Designing a minibinder for a bacterial cyclic nucleotide-binding domain-containing protein

The target is a cyclic nucleotide-binding domain-containing protein from candidate phyla bacteria.

Target sequence: MPSLERDVETLRNIPLFAELPTARLKLIAYTAEVIRFEPEEVIVQQGDPADAVYIIAEGEAEVWLADDHGHTMRLGAMGQHTLFGETAVLCRSRRTATVRAKTPVVTFKISANVFLDLVRQSPEIGMQVMTVLAERLERSTARLMKHEHP

Starting binder: DDEEEEDEEEVRRLLRAMAALKPFLSKSAIRKLARFLRRLARRAGGNPEITREFREFIRIMED

A model of the two together, with the target as the first chain:
Amino acid sequence: MPSLERDVETLRNIPLFAELPTARLKLIAYTAEVIRFEPEEVIVQQGDPADAVYIIAEGEAEVWLADDHGHTMRLGAMGQHTLFGETAVLCRSRRTATVRAKTPVVTFKISANVFLDLVRQSPEIGMQVMTVLAERLERSTARLMKHEHP
Amino acid sequence: DDEEEEDEEEVRRLLRAMAALKPFLSKSAIRKLARFLRRLARRAGGNPEITREFREFIRIMED
């Protein structure tokens, strides 16, 4: 099966892109860079400029935070079909955490400019990004309420 | 305490990212988001700082 058709099929399984026309998925697959990471490789480094977003096509990655004293804390893990890195791109901020491969990982890397253009041009993508952000907001809010009323 | 501060900062970052998306959303999407944020603000009522941030953000979204 041609590599582009496989990439389009993978993108369609990602909720962010599930509602897009096939022509749009082909464009995304064509412009995205497929990057492979070995276990322990850093995908994004805390403090770096946010120049891209990533989608996990295969494997599992971990999110780590270093505090001002160099102590590190594991914030979580992300698996197949997860979008990450979009918050820093949307906010024009530096990376707030380090993402590191736990298993072999295959990603679609989409440059920040291409991602922002996709959001601008496709209301469906904008709405799906909003849904991802809303779900994260709900989880963060729930954690805060847990701290107040154990 | 460090976990609570991190969660509060995460809420702020997410609200900023959502604000960046507002110009690209339809009016119906904005209304749906505003309803969601109102529900979430009620659940955050035990944290005054976050509640104030949610209320201000809802006001901005409805403009």

All structures here are computed, so every effect on binding is a prediction, not a measurement.

Round 1. We begin with Asp7Leu, in the binder's first helix, where the aspartate touches the target's Leu144 and forms a salt bridge with its Arg143. The modelled interface improves, and this becomes the working design. Leucine gives up the bridge but keeps both neighbors, suggesting that nonpolar packing is worth more here than charge pairing.

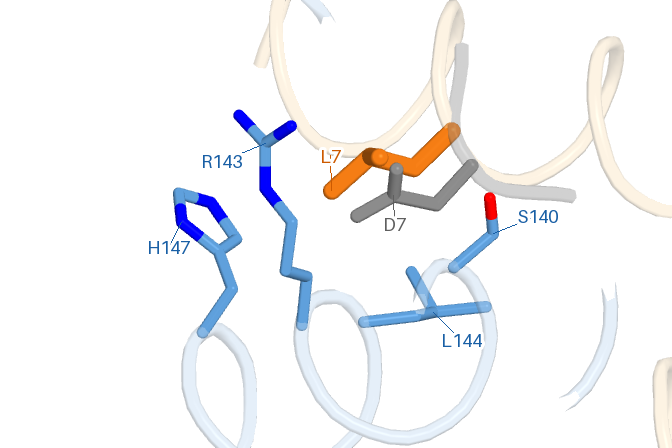
Asp7Leu beside Arg143 and Leu144, with the old side chain gray, the new one orange and target residues blue. Here and below, any dashes link polar atoms that lie close in one sampled model; some don't hold up in repeat predictions, and the text doesn't count them.

Round 2. Ile50Tyr changes a third-helix residue that rests against the target's Leu144. Predicted binding is weaker, so isoleucine stays. Tyrosine finds no additional partner, and its bulky, polar-tipped ring may suit this nonpolar contact less well.

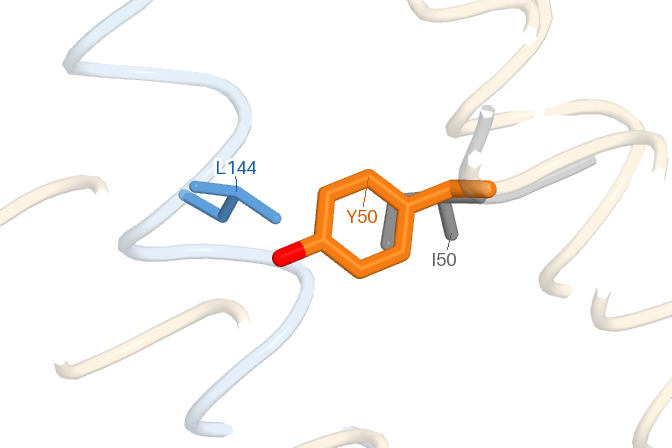
Ile50Tyr with the target's Leu144.

Round 3. Glu4Lys/Arg12Val/Met18Ile alters the first helix. Glu4 lies against the target's Leu144 and like-charged Glu148, Arg12 has no lasting partner, and Met18 spans Met130, Leu133, Ala134 and Leu137. The prediction is essentially unchanged, and we keep the working design. Lys4 forms a salt bridge with Glu148 while Ile18 retains only Leu133, so gain and loss may cancel.

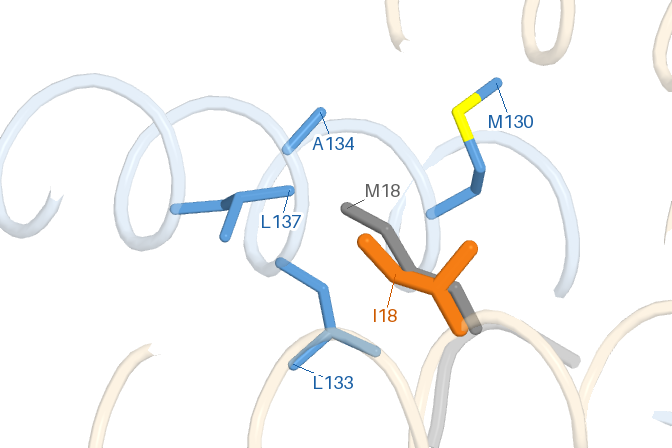
Met18Ile with the target's Met130, Leu133, Ala134 and Leu137.

Round 4. Met18Ile/Phe36Leu/Ala44Phe pairs that methionine mutation with two in the second helix, where Phe36 covers the target's Ala134 and Glu138, and Ala44 grazes Thr141 and Met145. The modelled interaction gets weaker, and we discard the set. Ile18 and Leu36 both cover less surface. Phe44 reaches Leu144 and Glu148, but the binder's Asn47, Ile50 and Phe54 lose packing, perhaps displaced by the ring.

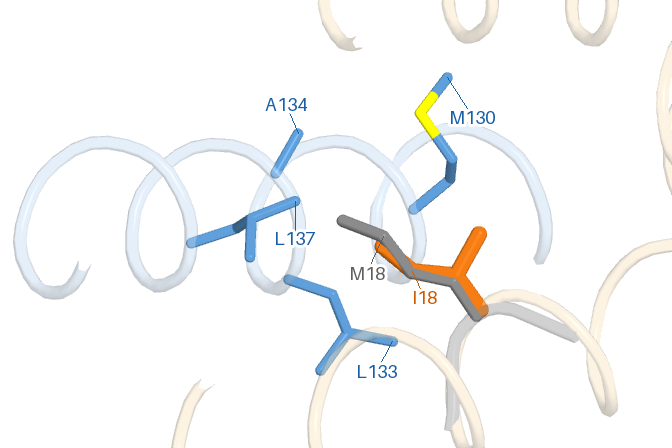
Met18Ile beside the target's Met130, Leu133, Ala134 and Leu137.

Round 5. Next is Arg13Gln/Phe24Glu/Ile50Phe. In the first helix, Arg13 meets the target's Thr96 and Phe24 meets Val119 and Arg120, while Ile50 still touches Leu144. This variant comes out behind in the prediction and is dropped. Those contacts all survive, and Phe50 adds Thr141. A charge against Val119, or another ring at position 50, could be responsible.

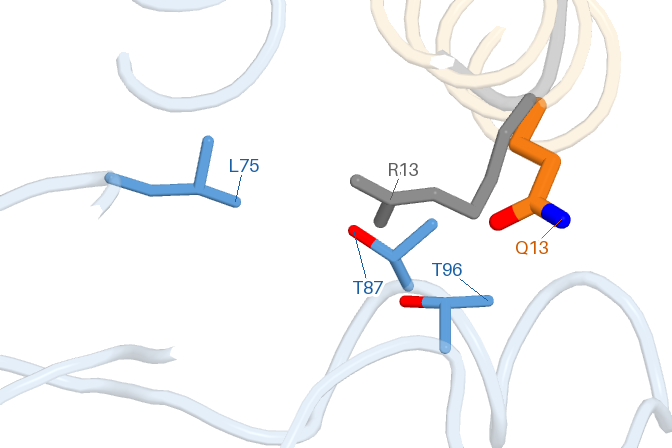
Arg13Gln with the target's Leu75, Thr87 and Thr96.

Round 6. In Glu3Met/Glu10Gln/Glu56Lys, first-helix Glu3 touches the target's Met73 and His147 and pairs with Arg143, Glu10 brushes Leu75 and Ser140, and third-helix Glu56 has no steady contact. The combination is predicted to improve binding, and we carry it forward. Met3 spreads over a stretch of target strands including Leu65, Asp67 and Met73. Gln10 meets Leu65 and hydrogen bonds to the Thr96 backbone, while Lys56 stays unengaged. The broader grip probably helps, though no mutation is tested alone.

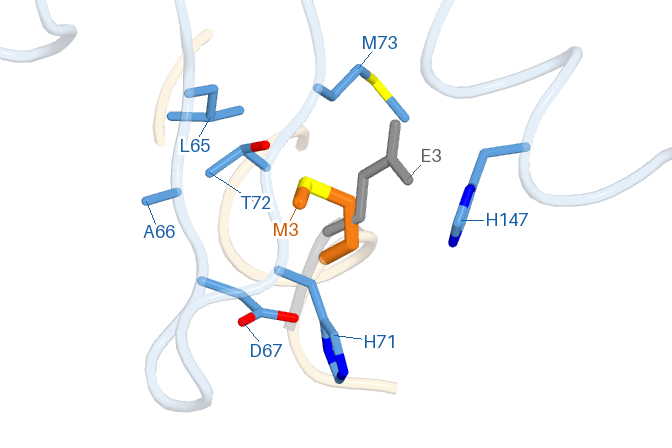
Glu3Met with the target's Leu65, Asp67, Met73 and His147, the old binder overlaid on the new pose.

Round 7. Asp1Met replaces the binder's first residue, which hydrogen bonds to the target's His147. Predicted binding holds level, so Asp1 remains. Met1 bonds to Asp68 through its backbone, while the binder's Asp2 loses its hydrogen bond to His69, apparently an even trade.

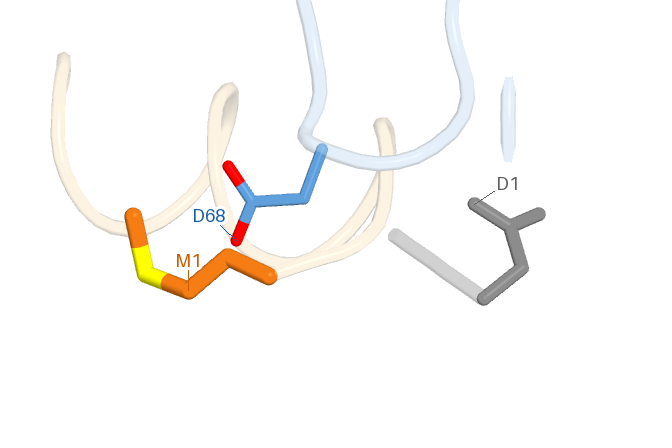
Asp1Met with the target's Asp68, the old binder overlaid on the new pose.

Round 8. We try Asp2Leu/Ala17Met/Gly46Gln. Asp2 touches the target's Asp67 and bonds to His69, first-helix Ala17 nestles against Thr87, Leu90 and Leu133, and loop residue Gly46 skims Met145 and Glu148. The modelled interface deteriorates sharply, and the set is rejected. Gln46 bonds to His149, but Leu2 disengages and the binder's Met3 loses part of its grip. Met17 trades Leu90 for Cys91, possibly for lack of room.

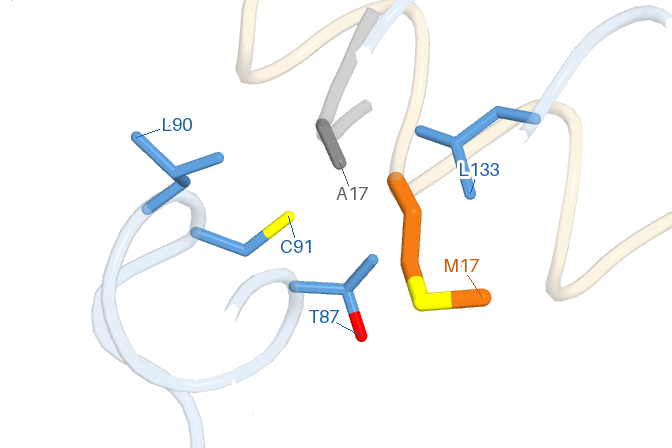
Ala17Met with the target's Thr87, Leu90, Cys91 and Leu133.

Round 9. Leu40Tyr concerns a second-helix leucine lying across the target's Leu137, Glu138 and Thr141. The mutation is predicted to impair binding and is not kept. Tyrosine hydrogen bonds to Glu138 but leaves the other two, and the bond seemingly cannot repay the lost packing.

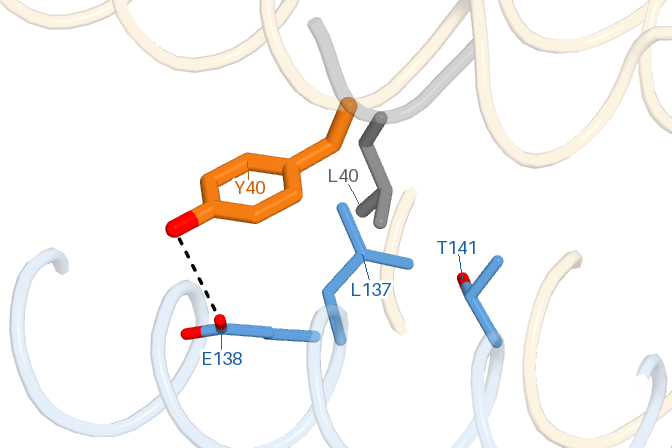
Leu40Tyr with the target's Leu137, Glu138 and Thr141.

Round 10. Leu25Gln falls in the loop after the first helix, where leucine contacts the target's Met127 and Met130. The modelled interaction is about as strong as before, and leucine stays. Glutamine only grazes these methionines, so this contact probably contributes little.

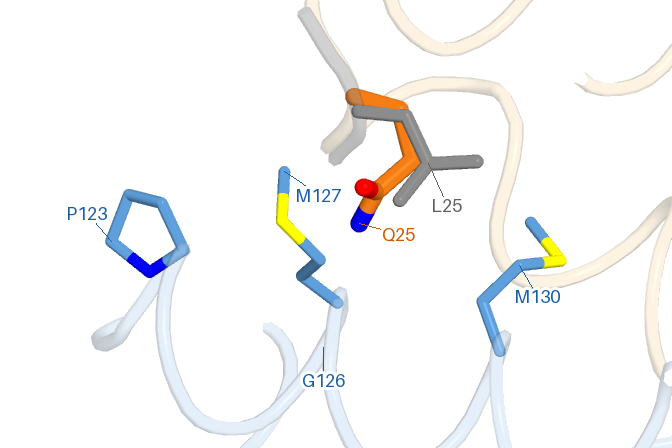
Leu25Gln with the target's Met127 and Met130.

Round 11. With Glu6Val, we change a first-helix glutamate that touches the target's Leu65 and Asp67 and sits near like-charged Asp68. The prediction hardly moves, and we retain Glu6. Valine keeps both contacts and removes the charge, suggesting that any repulsion here is mild.

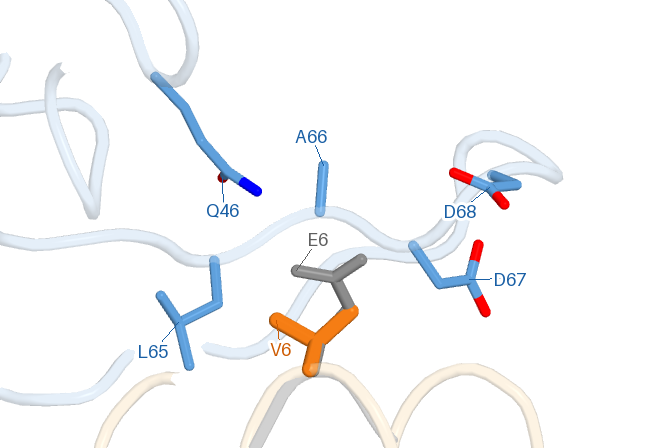
Glu6Val with the target's Leu65, Asp67 and Asp68.

Round 12. Ala17His revisits the alanine facing the target's Thr87, Leu90 and Leu133. Predicted binding is much weaker, so alanine stays. Histidine reaches Cys91 and bonds to Ser93 but loses both leucines, and the binder's Gln10 loses its bond to Thr96. The ring probably pushes the helix out of its seat.

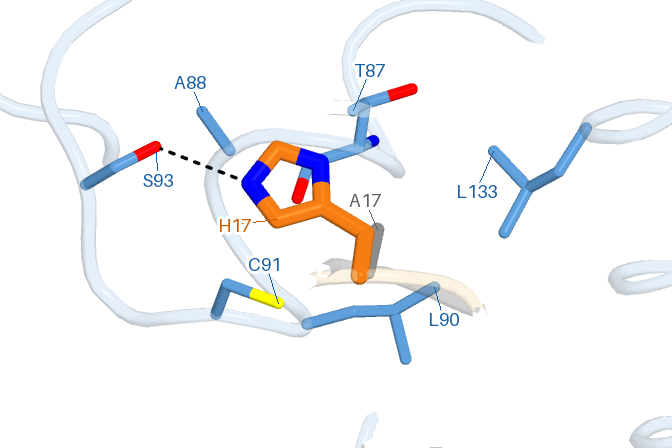
Ala17His with the target's Thr87, Leu90, Cys91, Ser93 and Leu133.

Round 13. Val11Ile/Ala17Val/Ala29Val enlarges three side chains: first-helix Val11 on the target's Leu137 and Ser140, Ala17 in the same niche, and second-helix Ala29 on Met127. The variant comes out far behind in the prediction, and we leave it. Ile11 adds Thr141 and Leu144, Val17 swaps Thr87 for Cys91, and Val29 nearly loses Met127. Given the histidine result, crowding at position 17 is a likely contributor.

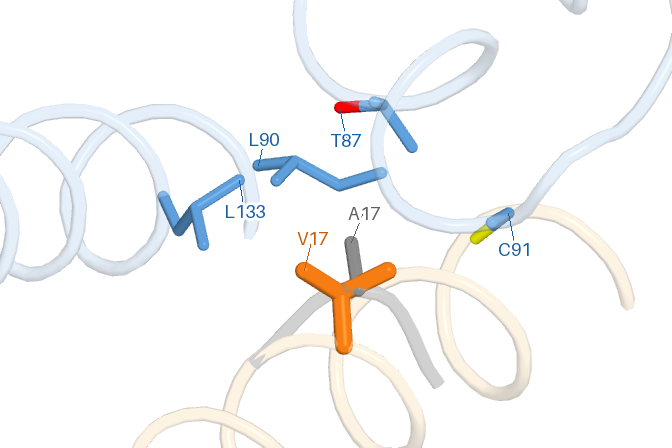
Ala17Val with the target's Thr87, Leu90, Cys91 and Leu133.

Round 14. Now comes Glu4Lys/Met18Ile/Gly46Ser. Glu4 faces the target's Glu148, Met18 covers the patch from Met130 to Leu137, and Gly46 skims Met145 and Glu148. The modelled interaction gets stronger, giving a new working design. Lys4 turns repulsion into a salt bridge, Ile18 holds Leu133 and Leu137, and Ser46 remains peripheral. Round 3 shared two of these mutations without a gain, so the retained Leu137 contact, the different third mutation or the changed background may matter.

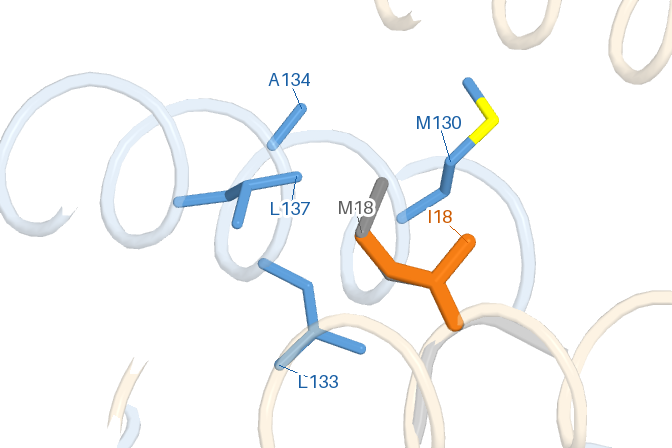
Met18Ile against the target's Met130, Leu133, Ala134 and Leu137.

Round 15. In Leu7Arg/Arg13Glu/Phe54Leu, Leu7 touches the target's Leu65, Met73, Arg143, Leu144 and His147, Arg13 meets Cys91 and Thr96, and third-helix Phe54 covers Leu137 and Thr141. The modelled interface deteriorates, and the working design stands. Glu13 bonds to Ser93 and Thr96, but Arg7 loses Leu65 and His147, and Leu54 scarcely reaches Leu137. Lost packing and a positive charge beside Arg143 are plausible causes.

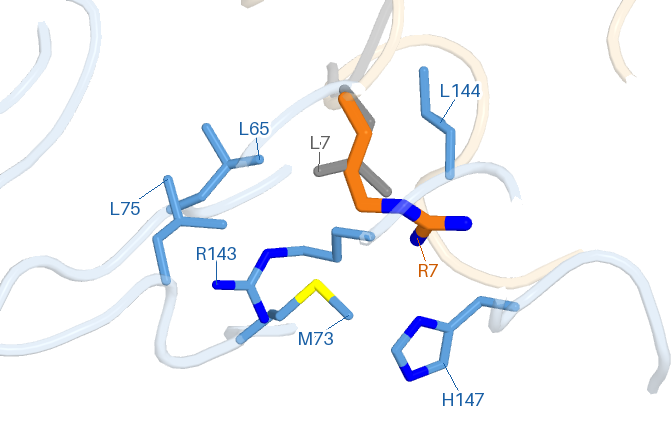
Leu7Arg with the target's Leu65, Met73, Arg143, Leu144 and His147.

Round 16. Gln10Tyr/Ala20Trp/Ala44Tyr introduces three aromatics. Gln10 touches the target's Leu65 and bonds to Thr96, first-helix Ala20 rests on Leu90, and Ala44 grazes Thr141 and Met145. The set is predicted to impair binding severely and is discarded. Each ring finds new neighbors, but the Thr96 bond disappears, and the binder's Ile18 and Leu21 lose Leu137 and Leu90, respectively. The added bulk may pry the surfaces apart.

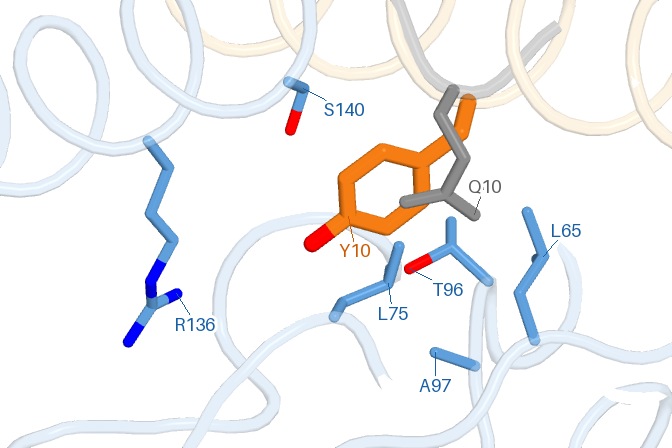
Gln10Tyr with the target's Leu65, Leu75, Thr96 and Ser140.

The best design comes from round 14 and carries Glu3Met/Glu4Lys/Asp7Leu/Glu10Gln/Met18Ile/Gly46Ser/Glu56Lys. Its predicted binding is far stronger than that of the starting binder, and its interface is modelled with confidence.

Final binder: DDMKEELEEQVRRLLRAIAALKPFLSKSAIRKLARFLRRLARRAGSNPEITREFRKFIRIMED

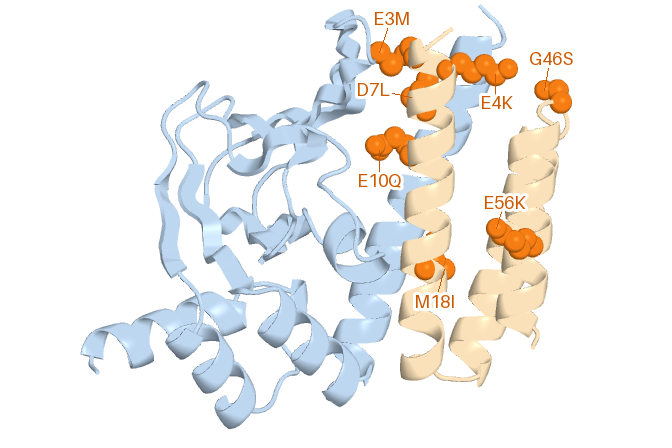
The final complex, with the target pale blue, the binder pale orange and the mutated side chains as orange spheres.

So what does this target want? The predictions favor nonpolar side chains along its helical face from Met130 to Leu144, supplied by the binder's Val11, Leu14, Ile18, Leu21, Phe36, Leu40, Ile50 and Phe54. They favor leucine over aspartate at position 7 and a small alanine at 17, both supported by single mutations. With support only from combinations, they also favor methionine at 3 reaching the target's strands, lysine at 4 opposite Glu148, and glutamine at 10 bonding to the Thr96 backbone. Binder positions 1, 6 and 25 appear tolerant. The predictions argue against enlarging position 17, placing tyrosine at 40 or 50, and trading nonpolar packing for a hydrogen bond. Rings at 20 or 44 are also suspect, though never tested alone.